Q: The target is a FAS1-like dehydratase domain-containing protein from Gordonia: MDSLVEGLSYAIDDVVVDPEHVAEFSAILGAPDDVVPPSYFNVVLMGVVREFVMSGAVPHHGVVHTAEAATYKRTLRLGEVVSTTLEVTTVRRRAGAVQVVTTTTVSAPDEPEIAVVTTTIAFEEEGAAADE

The starting antibody Fv, numbered sequentially along its heavy (H:) and light (L:) chains, is: VH: DVQLQESGPSLVKPSQTLSLTCSVTGDSRRRQSVSWIRKFPGNRLEYMGFVDAQDIIRYNPSLKSRISITRDTSKNQYYLDLNSVTTEDTATYYCANLRLSYWGQGTLVTVSA VL: DIVLTQSPATLSVTPGNSVSLSCRASQSVGNNLHWYQQKSHESPRLLIKYASTLESGIPSRFSGSGSGTDFTLSINSVETEDFGMYFCQQYNGFPYTFGGGTKLEIK

Folding the sequences together gives this model.
């Protein structure tokens, strides 16, 4: 169980933009399968987000997404292998509420920030009930 | 620091299944992609297949459905099965990450009657 | 499959001299070409990634160049620890493939 502190981070290297999986994903969207749809960034980032959630650093329920911002420098390419990170960049506690900002990055060789997604979540601080 | 280590039998008879395990230790907060590579006598390397951190699995077509790569995420172990082996499958078998920047020590498997 | 052809097959060199090893791809691999060293009884070791980027911890006497189909690994002032096998490898198309290797040996 990881402590929720600024600088807490997770990384998954060697995430493949697999042509067959992209084709399955694109078929659901009705999009061409020879181009990676921009929404495929969500698929690529799922692993590092899952590591954060499964760490126990945040509650499994009662978590609200309050803001999201993303910058994409380019789309993903078929067959490409990327690295992903998630870092807790801010933890703020006020009046029994916890606000967390995470910064999630997709990178490739010589391209440190293909995508940067900043997510703000909030939840109520666990008191005696959290000890249950 | 991530460490990979292969384990399994060093001798397998023809027509049997070669089964190897790759154990991954080190950074438990990271899921690994695992590749299997083999080196034949005479220094020829063959990329056999991979499983990525999101359970995408691909096999070299040269292995023609004889190969299976699986994983147990709770044990951080990765498994290679190669069915119906012949003496031509005699090789040193390695596990590595997908980009081949971390390699196990390798294990020699001899296929002999 | 993308075929990688390495030359020469064997290269004999006196320590202190410089050498270049060649890798040629059967079709363009862009910069997705990587170099490995394997010494006797050791696992392969990544030297150069993406044609020209030196892997962390690798001595600066190693360098890589090229793109597309023609690639070169250079070793300035070869040291005795550098003798062994050198392989190129591509990630541009699956199945990923290796070259046949160049043996670097003492002259």
């Amino acid at each position: 169980m990881d402590s929720l502190v600024e600088g807490l981070s997770y990384a998954i290297d060697d995430v493949v933009v697999d042509p067959e999986h992209v084709a399955e994903f694109s078929a659901i969207l009705g999009a061409p399968d020879d181009v990676v749809p921009p929404s495929y960034f969500n698929v690529v980032l799922m692993g590092v987000v899952r590591e954060f959630v499964m760490s126990g650093a945040v509650p499994h329920h009662g978590v609200v997404h309050t803001a999201e911002a993303a910058t994409y420098k380019r789309t993903l390419r078929l067959g490409e292998v990327v690295s992903t990170t998630l870092e807790v960049t801010t933890v703020r506690r006020r009046a029994g509420a916890v606000q967390v900002v995470t910064t999630t990055t997709v990178s490739a060789p010589d391209e440190p920030e293909i995508a940067v997604v900043t997510t703000t979540i909030a939840f109520e601080e666990e008191g005696a009930a959290a000890d249950e | 620091d991530v460490q990979l280590q292969e384990s399994g039998p060093s001798l397998v008879k023809p027509s049997q299944t070669l089964s190897l395990t790759c154990s991954v230790t080190g950074d438990s907060r990271r899921r690994q992609s695992v590749s299997w590579i083999r080196k034949f006598p005479g220094n020829r390397l063959e990329y056999m297949g991979f499983v990525d951190a999101q359970d995408i699995i691909r096999y070299n077509p040269s292995l023609k459905s004889r190969i299976s790569i699986t994983r147990d995420t709770s044990k951080n172990q990765y498994y290679l099965d190669l069915n119906s082996v012949t003496t031509e499958d005699t090789a040193t078998y390695y596990c590595a990450n997908l980009r081949l920047s971390y390699w196990g020590q390798g294990t020699l498997v001899t296929v002999s009657a | 499959d993308i075929v990688l052809t390495q030359s020469p097959a064997t290269l004999s060199v006196t320590p202190g001299n410089s050498v270049s090893l060649s890798c040629r791809a059967s079709q363009s691999v862009g910069n997705n070409l990587h170099w490995y060293q394997q010494k006797s009884h050791e696992s392969p070791r990544l030297l150069i990634k993406y044609a020209s980027t030196l892997e962390s911890g690798i001595p600066s006497r190693f360098s890589g160049s090229g793109s597309g189909t023609d690639f070169t690994l250079s070793i300035n002032s070869v040291e005795t620890e550098d003798f062994g096998m050198y392989f190129c490898q591509q990630y541009n198309g699956f199945p990923y493939t290796f070259g046949g290797g160049t043996k670097l040996e003492i002259k």

A: Every structure and outcome here is a computed prediction, with no laboratory measurement behind it.

Q: Does H:I56→L do anything to binding?

A: Yes, it is predicted to strengthen it, and becomes the current lead. Both side chains rest against target D18 from CDR-H2. The gains appear in CDR-H1, where H:R29 meets target L8, and H:R29 and H:R31 form backbone hydrogen bonds with target A11. The local contact doesn't explain those shifts.

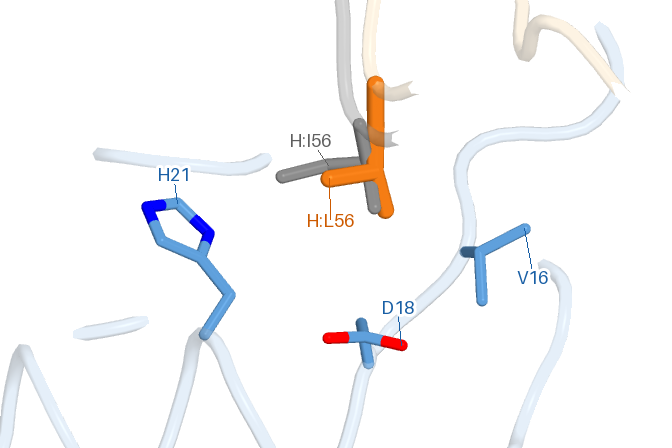
H:I56→L near target V16, D18 and H21, with the old side chain gray, the new one orange and target residues blue. Here and below, any dashes link polar atoms that lie close in one sampled model; some don't hold up in repeat predictions, and the text doesn't count them.

Q: After H:D52→P + H:L56→I, how well does the antibody bind?

A: Probably less well, so the current lead stays. No reliable bound arrangement emerges. Proline cannot reproduce the hydrogen bond from H:D52 to the target's V16 backbone, while isoleucine reverses the previous gain beside target D18. Either could contribute.

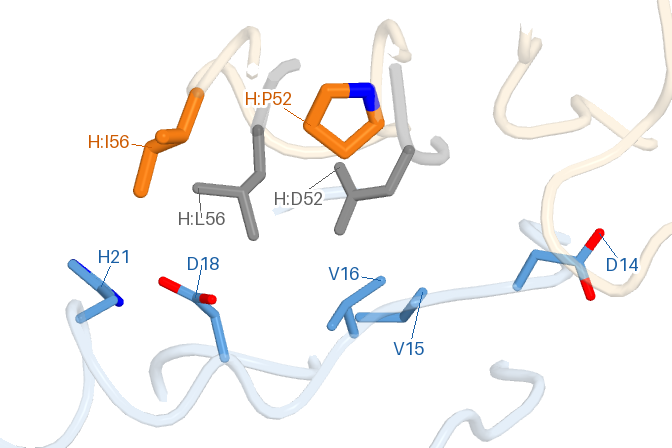
H:D52→P + H:L56→I with target D14, V15, V16, D18 and H21.

Q: How does H:S33→V compare with the current lead?

A: It probably matches it, and is not kept. Valine in CDR-H1 still touches target D14 but loses serine's hydrogen bond. Elsewhere, H:L56 reaches target H21 and H:Q54 loses a bond to the target's G47 backbone. The serine hydroxyl seems dispensable.

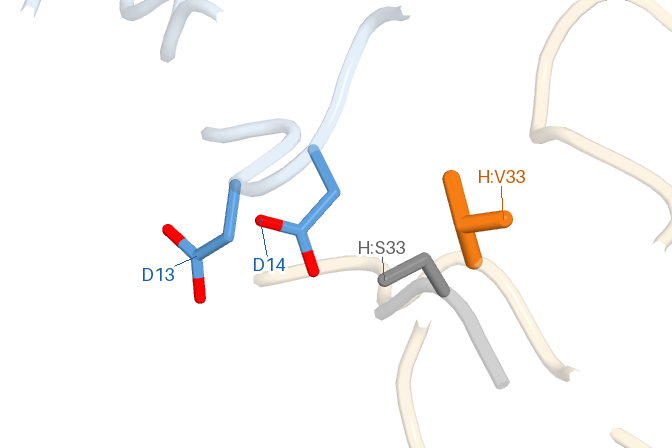
H:S33→V beside target D13 and D14.

Q: What does H:R58→L do to complex formation?

A: It is predicted to disfavor it strongly, and is dropped. This CDR-H2 arginine forms salt bridges with target D18 and E20. Leucine has no charge to offer that acidic pair, which may be why the complex can no longer be placed with confidence.

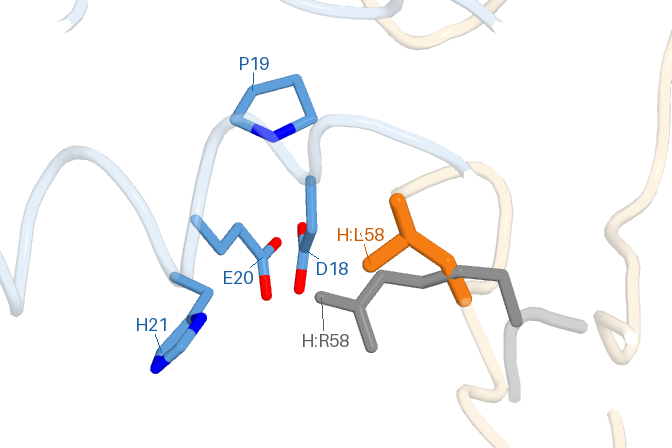
H:R58→L near target D18, E20 and H21.

Q: Suppose I claim that H:R99→W binds better than the current lead. Do you agree?

A: No, it is predicted to bind far worse, and the arginine stays. From CDR-H3, H:R99 forms a salt bridge with target D14, hydrogen-bonds to target S83 and the V81 backbone, and touches target P109. Tryptophan yields no dependable pose, plausibly because a rigid, neutral ring cannot supply that polar network.

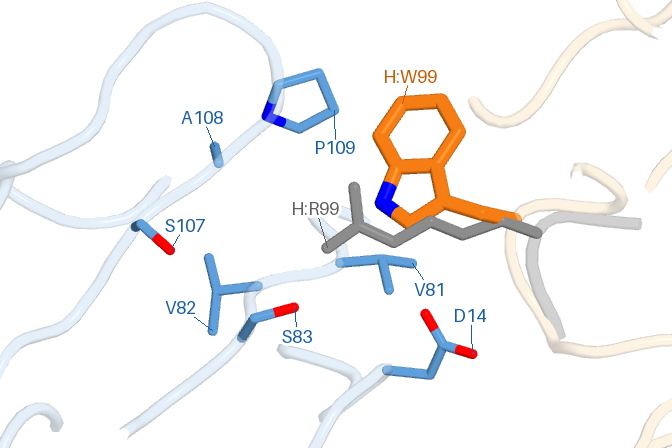
H:R99→W with target D14, V81, S83 and P109.

Q: Is H:F50→L bad news for binding?

A: Yes, very bad news in the prediction, so it is discarded. The CDR-H2 phenylalanine lies against target V16, and with leucine the docking becomes uncertain. Both are hydrophobic, so the ring's size or flat shape probably matters.

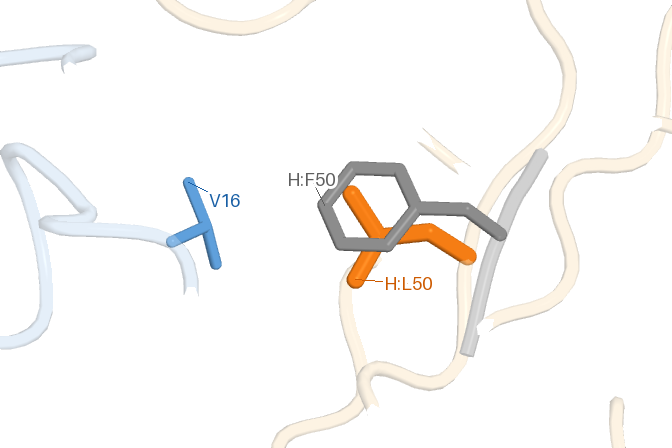
H:F50→L beside target V16.

Q: Does H:Q54→L affect binding at all?

A: Yes, it is expected to strengthen it, and joins the current lead. Glutamine in CDR-H2 touches target V15 and G47 and hydrogen-bonds to the helical backbone at target V43 and G47. Leucine gives up those bonds and settles against target I12 and V15. Covering these nonpolar side chains seems worth more than the polar links.

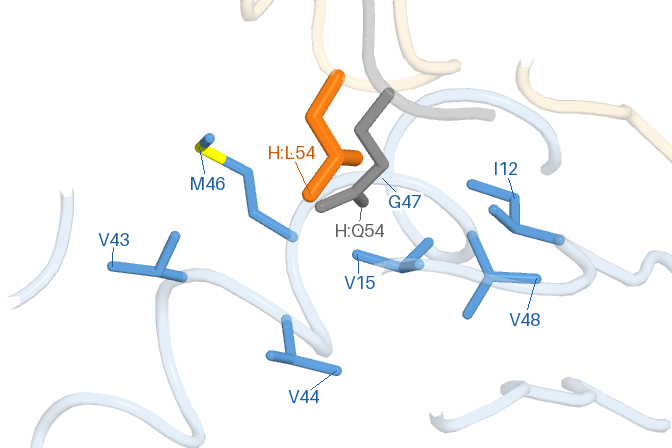
H:Q54→L among target I12, V15, V43 and G47.

Q: How well does the antibody bind with H:R30→V?

A: Probably about as well as before, so the current lead stands. Valine keeps this CDR-H1 position's contacts with target A11 and D13 but loses the D13 salt bridge, and H:Q32 loses its bond to D13 too. Meanwhile H:D52 meets target V15 and H:A53 gains a backbone bond with target D14, perhaps compensating.

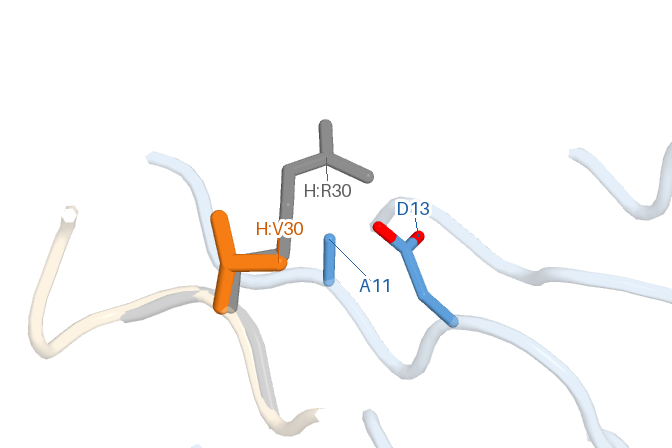
H:R30→V beside target A11 and D13.

Q: How does H:R58→L + H:N97→H measure up against the current lead?

A: It probably falls far short, and neither mutation is kept. The pair removes the salt bridges to target D18 and E20 and replaces a CDR-H3 asparagine that hydrogen-bonds to target D14. No trustworthy pose results. H:R58→L was already very damaging alone, so this says little about histidine.

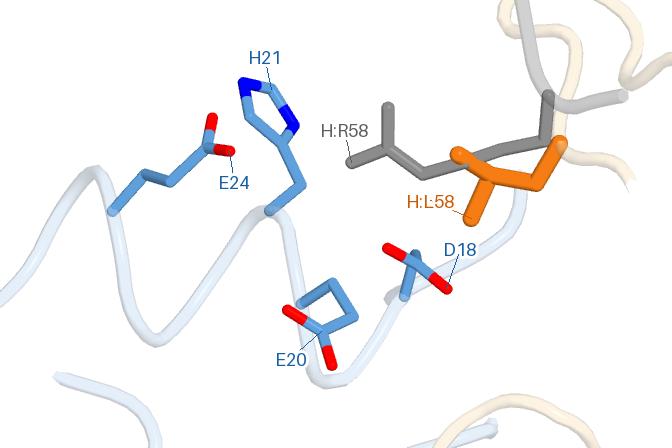
H:R58→L near target D18, E20, H21 and E24.

Q: What is the effect of H:D55→G on complex formation?

A: It is predicted to favor it, giving a new current lead. Neither residue at this CDR-H2 position holds a lasting target contact. However, H:A53 gains a backbone bond with target D14, while H:R99 bonds to the target's V81 backbone and touches its P109. Glycine may let the loop settle, or removing a negative charge may help near an acidic surface.

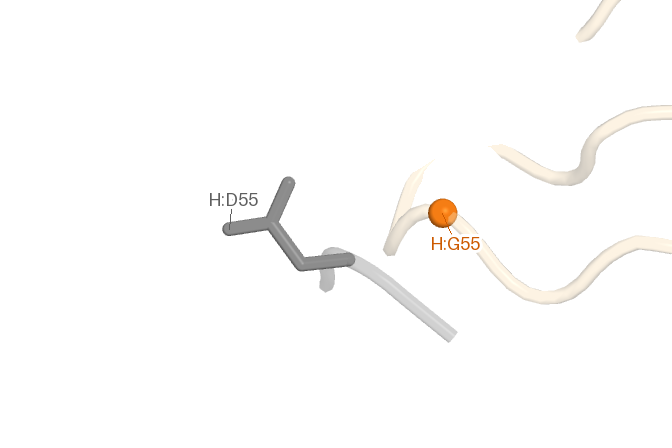
H:D55→G, with no target residue close enough to be drawn.

Q: Would you agree that H:N97→E binds better than the current lead?

A: No, it is modelled as binding worse, and is left behind. The asparagine only grazes target D14 in the current lead. Glutamate presses against it, bringing two negative charges together, so repulsion is the likely cost.

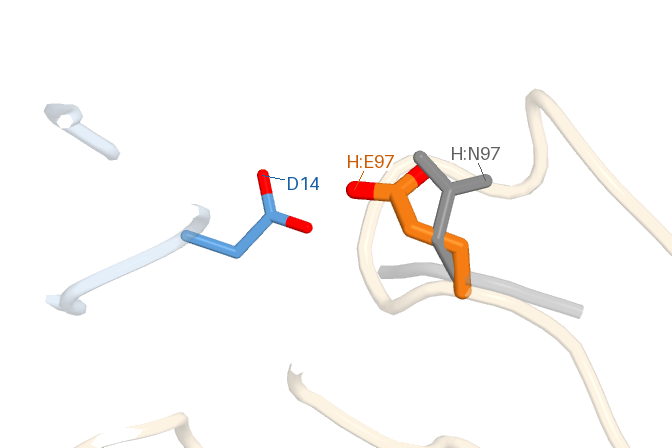
H:N97→E beside target D14.

Q: Is H:R31→K bad news for binding?

A: It is predicted to be neither good nor bad, and arginine stays. Lysine preserves the CDR-H1 backbone bonds with target A11 and D13 and the contact with target I12. It touches target E51 without arginine's salt bridge, suggesting that this bridge adds little.

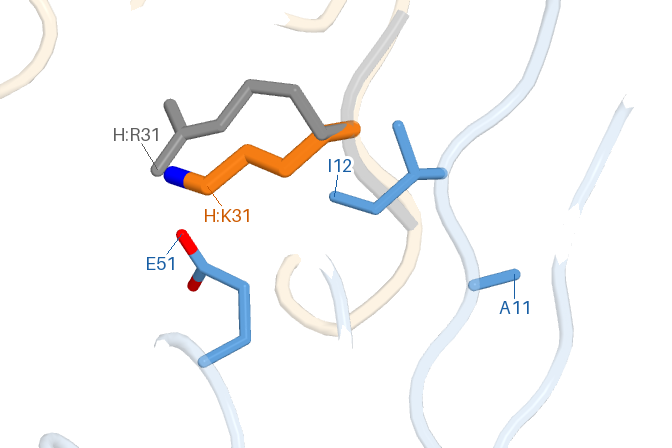
H:R31→K with target A11, I12 and E51.

Q: Does H:Q32→F + H:A53→G change binding?

A: Yes, it is predicted to strengthen it greatly, and both enter the current lead. In CDR-H1, phenylalanine trades glutamine's hydrogen bond to target D13 for a faint touch. In CDR-H2, glycine loses alanine's contact with target I12 but forms backbone bonds with both D13 and D14, where alanine bonded only to D14. H:R29 exchanges its salt bridge with target D2 for a bond to the target's S9 backbone, and H:R30 and H:R31 gain contacts with target D13 and E51, respectively. Losing a methyl may let the backbones approach more closely, but neither mutation is tested alone.

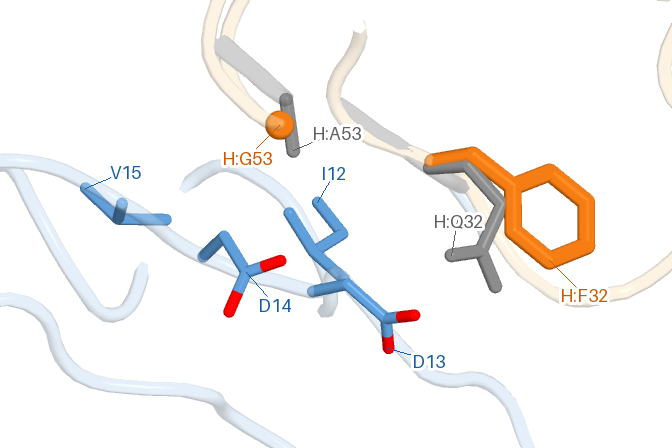
H:Q32→F + H:A53→G with target I12, D13, D14 and V15.

Q: After H:R58→Y, how well does the antibody bind?

A: Probably far less well, so it is set aside. Tyrosine touches target D18 and H21 and hydrogen-bonds to H21, but both salt bridges vanish. CDR-H1 also rearranges, gaining links to target D2 and D14 while losing some to S9, I12 and D13. Together with the leucine result, this suggests the site needs positive charge.

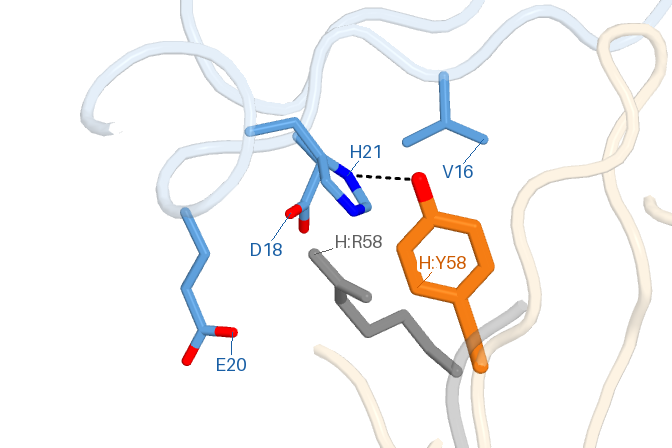
H:R58→Y near target V16, D18, E20 and H21.

Q: How does H:D52→F compare with the current lead?

A: It probably underperforms by a wide margin, and is not adopted. Aspartate sits against target V15 and hydrogen-bonds to the target's V16 backbone. Phenylalanine cannot make that bond and may crowd the strand. As with the proline-containing variant, no convincing pose is found.

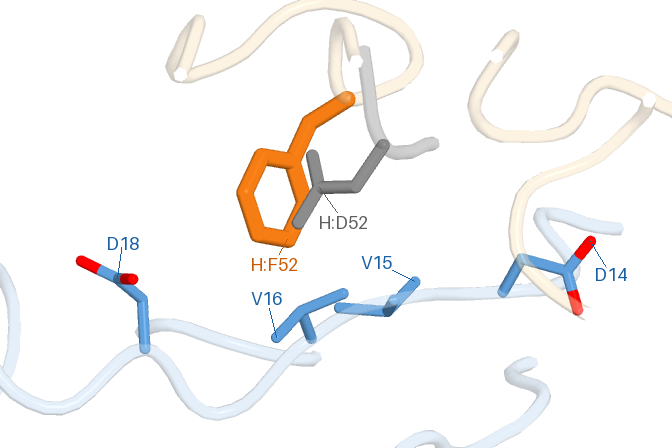
H:D52→F with target D14, V15, V16 and D18.

Q: What does H:R29→P mean for complex formation?

A: It is predicted to disfavor it strongly, and the current lead holds. Arginine lies along target L8 and Y10 and hydrogen-bonds to the backbone at target S9 and A11. Proline merely brushes A11. H:L54 picks up target V44, but H:R31, H:D52 and H:G53 all lose contacts. Lacking both arginine's reach and a backbone NH, proline probably disrupts the pairing with this strand.

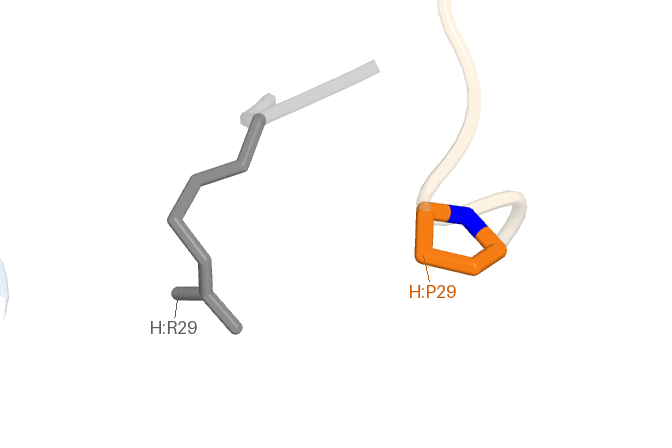
H:R29→P, with the old binder laid onto the new pose and no target residue close enough to be drawn.

Q: Which design is best overall?

A: The one carrying H:Q32→F + H:A53→G + H:Q54→L + H:D55→G + H:I56→L. It has a confidently modelled interface and is predicted to bind far better than the start: VH: DVQLQESGPSLVKPSQTLSLTCSVTGDSRRRFSVSWIRKFPGNRLEYMGFVDGLGLIRYNPSLKSRISITRDTSKNQYYLDLNSVTTEDTATYYCANLRLSYWGQGTLVTVSA VL: DIVLTQSPATLSVTPGNSVSLSCRASQSVGNNLHWYQQKSHESPRLLIKYASTLESGIPSRFSGSGSGTDFTLSINSVETEDFGMYFCQQYNGFPYTFGGGTKLEIK

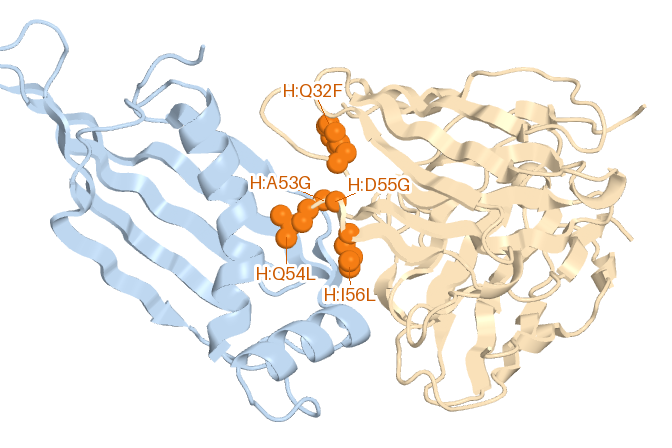
The final complex, with the target pale blue, the binder pale orange and side chains that differ from the start as orange spheres.

Q: What does this target want from a binder?

A: The predictions favor backbone pairing along target S9 to V16, through H:R29, H:R31 and H:G53, supported by the small polar side chain of H:D52. They favor arginine at H:58 for target D18 and E20, and at H:99 for target D14 and the V81 backbone. Nonpolar patches suit an aromatic ring at H:50 against target V16 and leucine at H:54 against target I12 and V15. Leucine at H:56, glycine at H:55 and the H:F32 and H:G53 pair are also preferred. The light chain contributes little beyond L:Y50 against target P109.

The salt bridges of H:R30 and H:R31 and the hydroxyl of H:S33 each look replaceable. The predictions argue against neutral replacements at H:58 or H:99, a smaller side chain at H:50, a bulky ring at H:52, proline at H:29, and negative charge at H:97 beside target D14.